How do you cover a patch of protein that is oily and polar at once? This site sets isoleucines and aromatic rings among charged side chains, amides and exposed loop backbone. A binder gains by shielding the oily parts from water, but it pays for any polar group it buries without a partner. The target is a DUF2087 domain-containing protein from Eubacteriales, and the binder is an antibody Fv.

The target sequence: MKKNDRYDDITIEEQKKTIAKYFDQFGNLKQFPAKEKEKIIILGEIAKNFPSGVHYNETEINCILKIIYYDYSYIRRLLIDYGFLERSDSGSEYWIKE

The starting design: VH: EVQLQESGPSLVKPSQTLSLTCSVTGDSITRRYESWIRKFPGNKLEYMGYIDYKGKTFYHPSLKSRISITRDTSKNQYYLQLNSVTTEDTATYYCARNKIFYWGQGTSVTVSS VL: DIVLTQSPATLSVTPGDSVSLSCRASQSVGRLVHWYQQKSHESPRLLIKYSSVLISGIPSRFSGSGSGTDFTLSINSVETEDFGMYFCQQFLGDLSTFGGGTKLEIK

The two are predicted to dock like this:
């Protein structure tokens, strides 16, 4: 999925509805959605756990993602594929895309 | 809403096995990390160990010879067994989820003759 | 074993004061620290996750900062309901450890 395509179509109300449906009170993901628009919304919400300008090694990112969702490697891959998270060429560092 | 509730004896004699149950409602234990934590007199917290979503366990090294964490997925319960207890095991025991985002109410256990 | 040292052990303040509580790790834990409040006869309450991310529903007077080995919980203008115990926790790897706590009490 190209990162610039359908993000602009998501309304505040759709975001609120999807967040309420899929996240618990602590910001952890209860289940992973099937709909593409919902995937984009939940990945964007997960990305908020990573402050701008902070770099993480893979161990750190995995420790955080394990709390959010049990299939944390899948979430990490999607965060990169959907353009929310960037990774160094060596794979030694991760950071939120500005 | 996810809820965790500890149950088990409040008094255990030295050298016996402490057995506690955590009953989880509102979500499946097969999707999270389920932990046991205890708080000693004097407010010191100890992370005892966890059982992961696949049923694999991890234990604090100081407890490794005495601790067992198991689960029954059909009852959505997980369990603590702590063998050969001494008075130093007197504490409030908590079940906790997702590496401690959800906490049970805690159950006070006294180890005494 | 990663040891978390919290200081001070006790902090006596008047409501309205601003305070900072320290948590120091014996080795780098990145940003993998949580902060909890625990009042008498209650379960711990998560305030801050991942060093600096405020939990929904926690008052904005609470904030967290730090990375590596030094972490701070700040309370701007302490209120009477804020008195109690505060714990940090590190979660690098499969097991975690807790600090010894800081008691925030009325002067």
């Amino acid at each position: 999925m190209k990162k610039n395509d359908r993000y602009d179509d998501i309304t505040i109300e759709e975001q609120k509805k999807t967040i309420a449906k899929y996240f618990d009170q602590f910001g952890n993901l209860k289940q992973f959605p099937a709909k593409e628009k919902e995937k984009i919304i939940i990945l964007g919400e997960i990305a908020k756990n990573f402050p701008s300008g902070v770099h993480y090694n893979e161990t750190e990112i995995n420790c955080i993602l394990k709390i959010i969702y049990y299939d944390y490697s899948y979430i990490r891959r999607l965060l990169i594929d959907y353009g929310f998270l960037e990774r160094s060429d060596s794979g030694s560092e991760y950071w939120i895309k500005e | 809403e996810v809820q965790l509730q500890e149950s088990g004896p409040s008094l255990v004699k030295p050298s016996q096995t402490l057995s506690l149950t955590c009953s989880v409602t509102g979500d499946s234990i097969t999707r999270r990390y389920e932990s046991w934590i205890r708080k000693f007199p004097g407010n010191k917290l100890e992370y005892m160990g966890y059982i992961d979503y696949k049923g694999k366990t991890f234990y604090h090294p100081s407890l490794k010879s005495r601790i067992s964490i198991t689960r029954d997925t059909s009852k959505n319960q997980y369990y603590l067994q702590l063998n050969s207890v001494t008075t130093e095991d007197t504490a409030t025991y908590y079940c906790a989820r997702n590496k401690i985002f959800y906490w049970g109410q805690g159950t006070s256990v006294t180890v005494s003759s | 074993d990663i040891v978390l040292t919290q200081s001070p052990a006790t902090l006596s303040v008047t409501p309205g004061d601003s305070v900072s509580l320290s948590c120091r790790a014996s080795q780098s834990v990145g940003r993998l620290v949580h902060w909890y409040q625990q009042k008498s006869h209650e379960s711990p309450r998560l305030l801050i996750k991942y060093s600096s991310v405020l939990i929904s529903g926690i008052p904005s007077r609470f904030s967290g900062s730090g990375s590596g080995t030094d972490f701070t919980l700040s309370i701007n203008s302490v209120e009477t309901e804020d008195f109690g115990m505060y714990f940090c926790q590190q979660f690098l790897g499969d097991l975690s450890t807790f600090g010894g706590g800081t008691k925030l009490e009325i002067k």

All the structures and effects here come from computing how well the surfaces fit, with no experiment behind them. Numbering runs sequentially along each chain, not by an antibody scheme. I call binder residues heavy or light, and the rest belong to the target.

At the start, heavy F101, heavy Y102 and light I55 gather around F26 in a target loop. Light L32, light Y50 and light F91 cover a helix bearing C63, I64 and I67. Heavy R32, heavy N98 and light K49 hydrogen-bond to the target's backbone. Each variant is compared with the parent, meaning the best design so far.

We begin with light V53->I, in CDR-L2, and predicted affinity rises. The valine rests against N49, whereas the isoleucine only grazes K48 and N49. An extra carbon might suit this helix surface, but the contacts don't explain the gain. This variant becomes the parent.

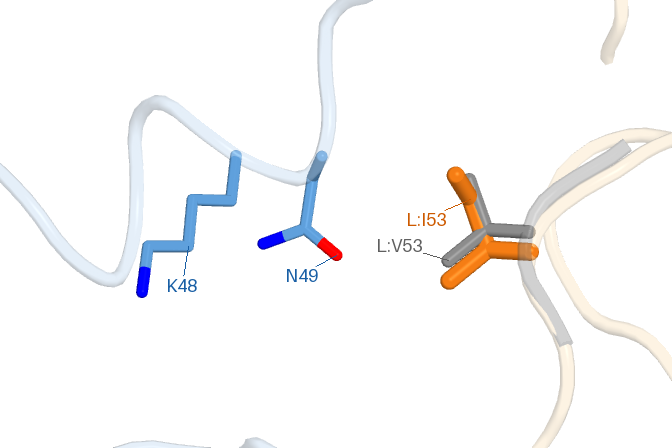
Light V53->I beside K48 and N49, with the old side chain in gray, the new one in orange and target residues in blue. Only one of the repeated predictions is pictured each time, with dashes for its possible hydrogen bonds; a bond that most other predictions lack is treated as absent in the text.

Heavy Y53->F, in CDR-H2, leaves predicted affinity about level. Both rings lie against Y70, which suggests that the ring makes the contact and the hydroxyl adds little. The parent keeps its tyrosine.

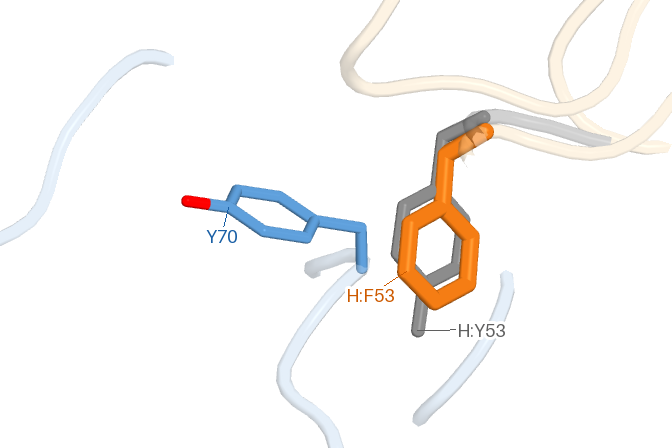
Heavy Y53->F next to Y70.

With light D94->N, in CDR-L3, predicted affinity again holds steady. Neither the acid nor the amide has a lasting contact with the target, so removing the charge presumably disturbs little. We stay with the parent.

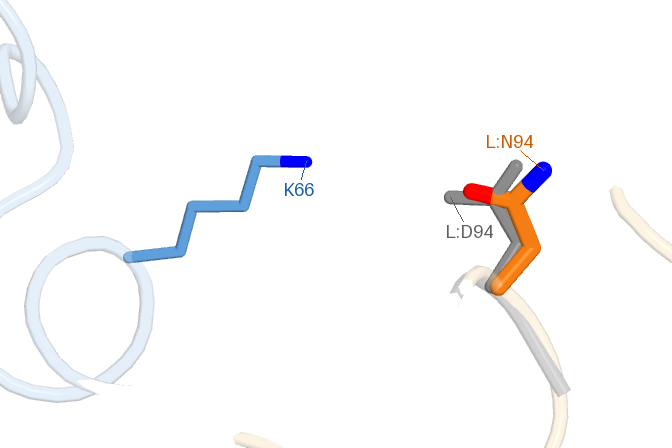
Light D94->N, shown with K66.

Now take light R31->F + light F91->N, for which predicted affinity falls sharply. In CDR-L1, the arginine lies across V54 and Y56 while its backbone hydrogen-bonds to E60; the phenylalanine keeps only V54. In CDR-L3, the ring that covered C63 and I67 becomes a small amide that hardly reaches them.

Elsewhere, the hydrogen bonds from heavy N98 to I67 and from heavy Y102 to D24 disappear, as does the contact of light L46 with F26. Uncovering the oily helix is a plausible cost, but we can't divide the blame between the swaps. Both are dropped.

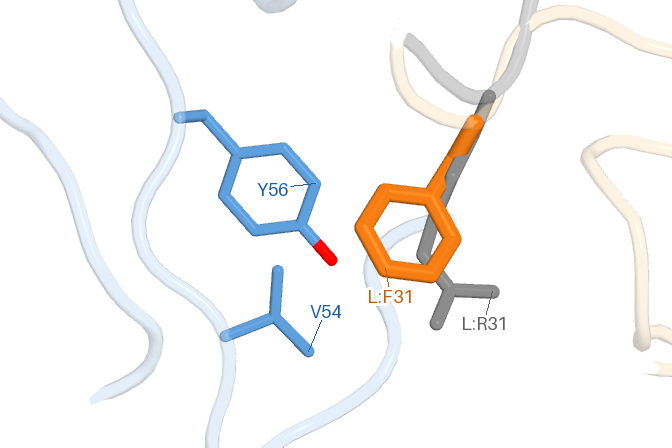
Light R31->F with V54 and Y56.

For light H34->Y + light S56->L, predicted affinity falls. The CDR-L1 histidine brushes I67, and the tyrosine has no steady contact. The CDR-L2 leucine settles against Q25, which the serine only skimmed. Meanwhile, light F91 loses both C63 and I67, perhaps a greater loss than the leucine can repay. The parent stands.

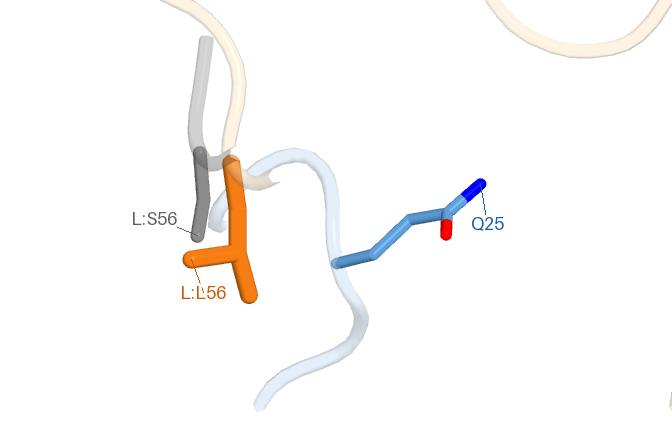
Light S56->L beside Q25.

Light G30->S + light Y50->R brings a large fall in predicted affinity. Position 30, in CDR-L1, just grazes E60 either way. In CDR-L2, the arginine retains the tyrosine's contacts with N49 and I64 and adds a hydrogen bond to N49. Light D94 even gains a salt bridge to K66.

But light K49 loses its own bond to N49, and light R31 leaves Y56. The arginine may compete with the neighboring lysine, though the serine's part is untested. New polar contacts don't guarantee a better design, and neither swap is kept.

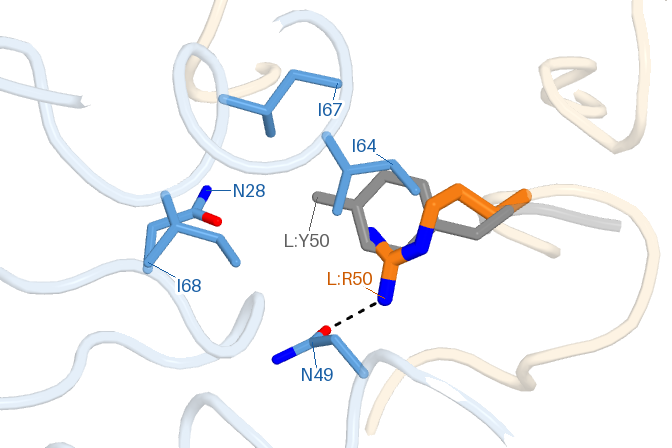
Light Y50->R among N28, N49, I64, I67 and I68.

What about light Y50->F alone? Predicted affinity is essentially unchanged. The phenylalanine keeps N49 and I64 and extends to I67 and I68, while light L46 slips off F26. The hydroxyl looks dispensable, yet the broader hydrophobic contact brings no net gain, so tyrosine stays.

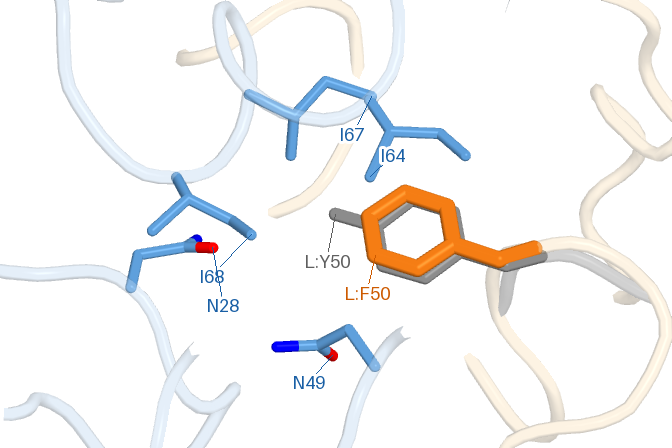
Light Y50->F with N28, N49, I64, I67 and I68.

Heavy F101->H, in CDR-H3, also makes little difference to predicted affinity. Histidine sits against F26 and I67 as phenylalanine does and adds a hydrogen bond to N28, while light Y50 picks up I67. That bond may just offset the cost of burying a more polar ring. The parent is unchanged.

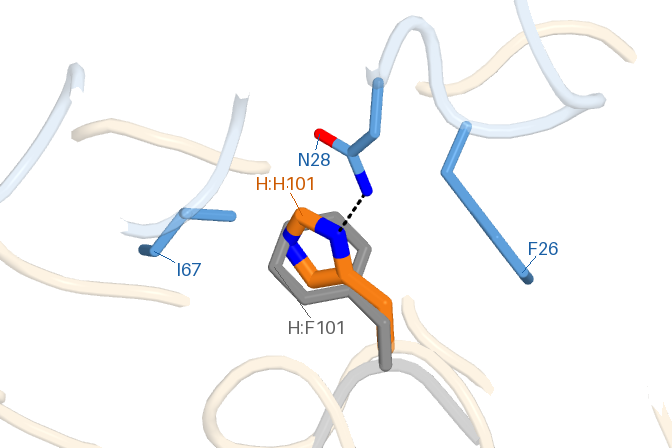
Heavy F101->H with F26, N28 and I67.

With heavy F101->Y + light K49->Y, predicted affinity falls steeply. In the parent, the phenylalanine touches F26 and I67, and the lysine, a framework residue, hydrogen-bonds to N49 and the backbone of F26. The variant has no reliable modelled pose, so there are no new contacts to read. Either tyrosine could be responsible, and we keep neither.

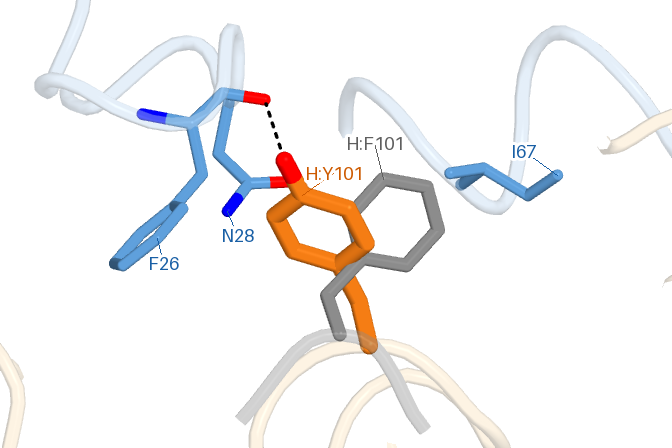
Heavy F101->Y, shown with F26, N28 and I67.

Light K49->E, on its own, makes predicted affinity fall a long way. Again the complex can't be placed with confidence. Lysine can donate hydrogen bonds to the backbone carbonyl of F26 and to N49, while glutamate can only accept them and carries the opposite charge. I infer that this spot wants a positively charged donor. The lysine stays.

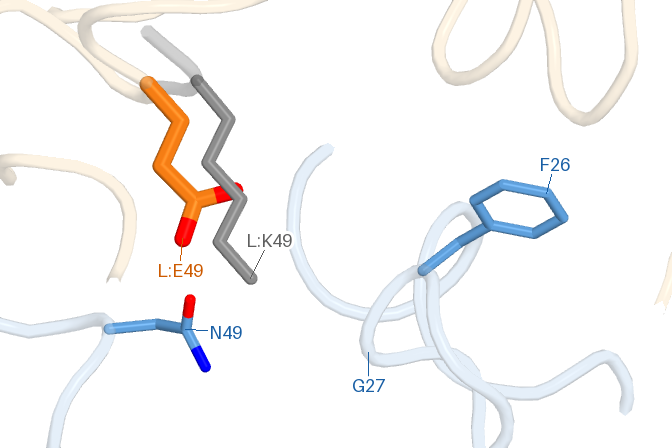
Light K49->E near F26, G27 and N49.

Predicted affinity falls for heavy F101->I + light Y50->W. Isoleucine still touches F26 and I67. Tryptophan keeps N49 and I64, reaches I67 and hydrogen-bonds to N49, and heavy Y102 gains packing against D24. However, light F91 again comes away from C63 and I67. The larger ring may crowd it out, though the isoleucine could contribute too. The pair is set aside.

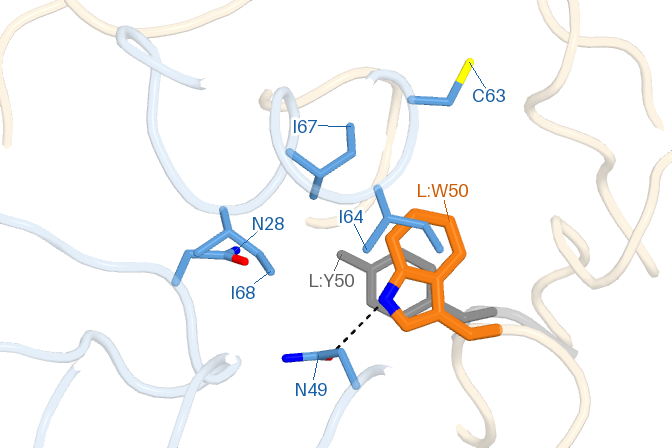
Light Y50->W among N28, N49, C63, I64, I67 and I68.

Heavy R31->D reverses a charge in CDR-H1, and predicted affinity scarcely moves. The arginine skims K30 and Y70, while the aspartate rests on Y70. Heavy R32 shifts its backbone partner from L29 to K30, heavy Y33 gains Y70, and heavy F101 gains N28. This edge seems able to rearrange at little cost. We keep the parent.

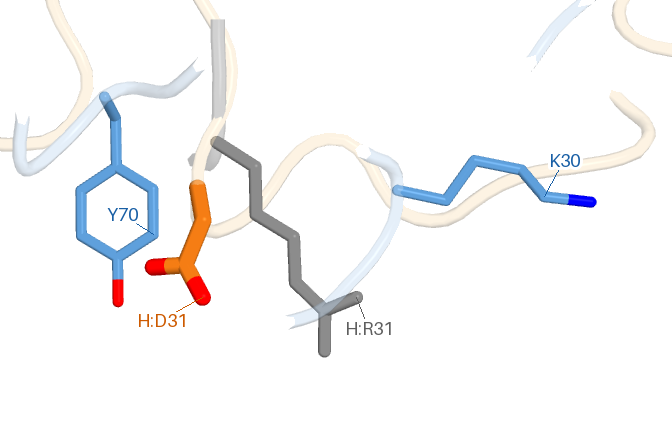
Heavy R31->D with K30 and Y70.

Under light K49->V + light S52->V, predicted affinity falls heavily. No trustworthy pose emerges. The CDR-L2 serine had only a glancing contact with P51, whereas the lysine had its bonds to F26 and N49, which valine's side chain cannot make. That points toward position 49 without clearing the other swap. Both are discarded.

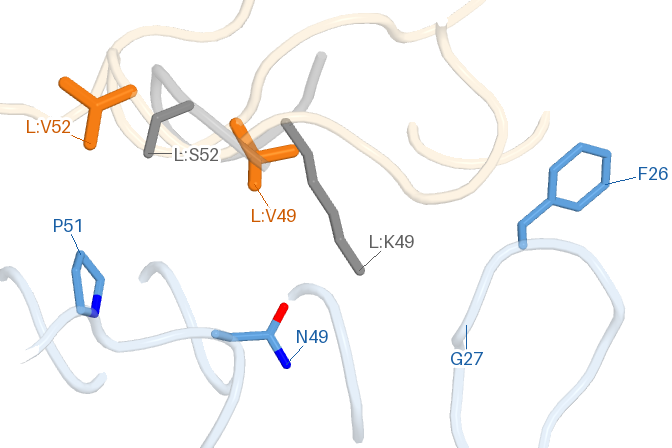
Light K49->V + light S52->V with F26, G27, N49 and P51.

For heavy F101->S + light K49->H, predicted affinity falls. Serine keeps F26 and hydrogen-bonds to N28, but gives up I67. Histidine makes only faint contact with F26 and N49, without the lysine's bonds, probably because it lacks the reach. Light R31 gains P51, but the variant still trails the parent and is dropped.

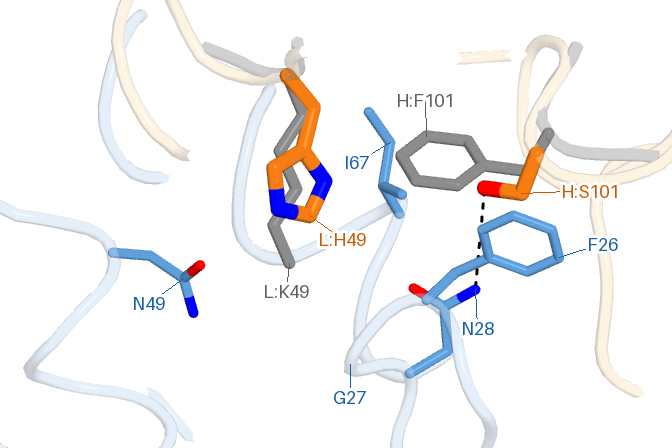
Heavy F101->S + light K49->H with F26, G27, N28, N49 and I67.

With heavy Y33->E + heavy F58->D, predicted affinity rises. The CDR-H1 tyrosine lay against K66, yet the glutamate has no steady contact, and position 58 in CDR-H2 has none before or after. Light Y50 gains I67, and light L46 loses F26. The acids might attract nearby target lysines from a distance, but the contacts don't account for the result, and neither swap is tested alone. Both are carried forward.

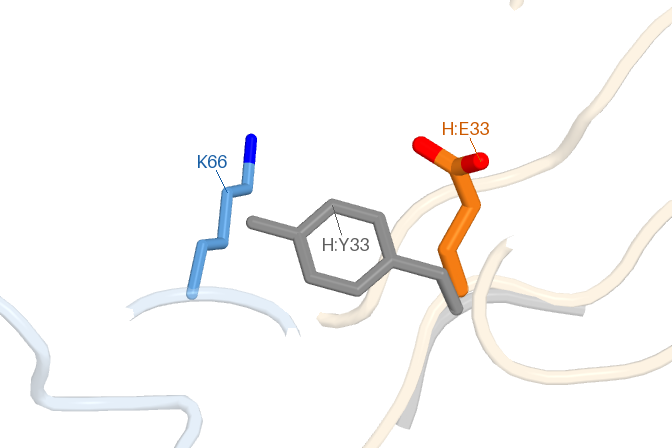
Heavy Y33->E, shown with K66.

So the best design overall is light V53->I + heavy Y33->E + heavy F58->D. Its predicted affinity is far above that of the start, and its interface is modelled with confidence.

The final design: VH: EVQLQESGPSLVKPSQTLSLTCSVTGDSITRREESWIRKFPGNKLEYMGYIDYKGKTDYHPSLKSRISITRDTSKNQYYLQLNSVTTEDTATYYCARNKIFYWGQGTSVTVSS VL: DIVLTQSPATLSVTPGDSVSLSCRASQSVGRLVHWYQQKSHESPRLLIKYSSILISGIPSRFSGSGSGTDFTLSINSVETEDFGMYFCQQFLGDLSTFGGGTKLEIK

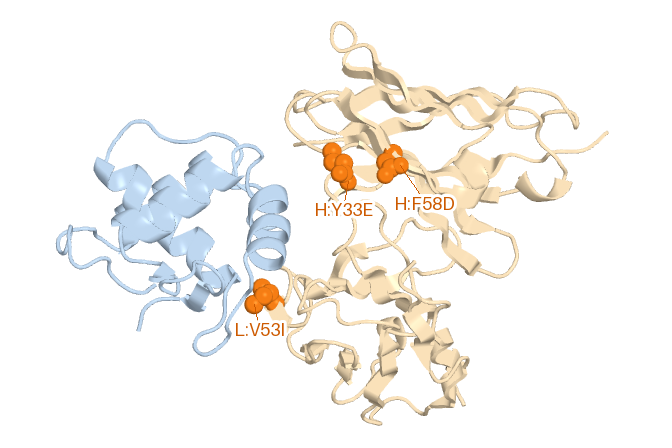
The whole final complex, with the target in pale blue, the binder in pale orange and side chains that differ from the start as orange spheres.

What does this target want? The predictions favor hydrophobic cover for the helix at C63, I64 and I67, supplied by light L32, light F91 and a tyrosine or phenylalanine at light 50. Around F26 they favor light I55, heavy Y102 and a phenylalanine or histidine at heavy 101, with an aromatic ring at heavy 53 for Y70. Light R31 spans V54 and Y56, and the polar contacts come from heavy R32 to the backbone of L29 and I68, heavy N98 to that of I67, heavy Y102 to D24 and, most clearly, lysine at light 49 to F26 and N49.

The predictions disfavor replacing that lysine or pulling light F91 off the helix, and, less certainly, arginine or tryptophan at light 50. At the margins they favor isoleucine at light 53 and the pair of acids at heavy 33 and 58, though none of these makes a firm contact of its own.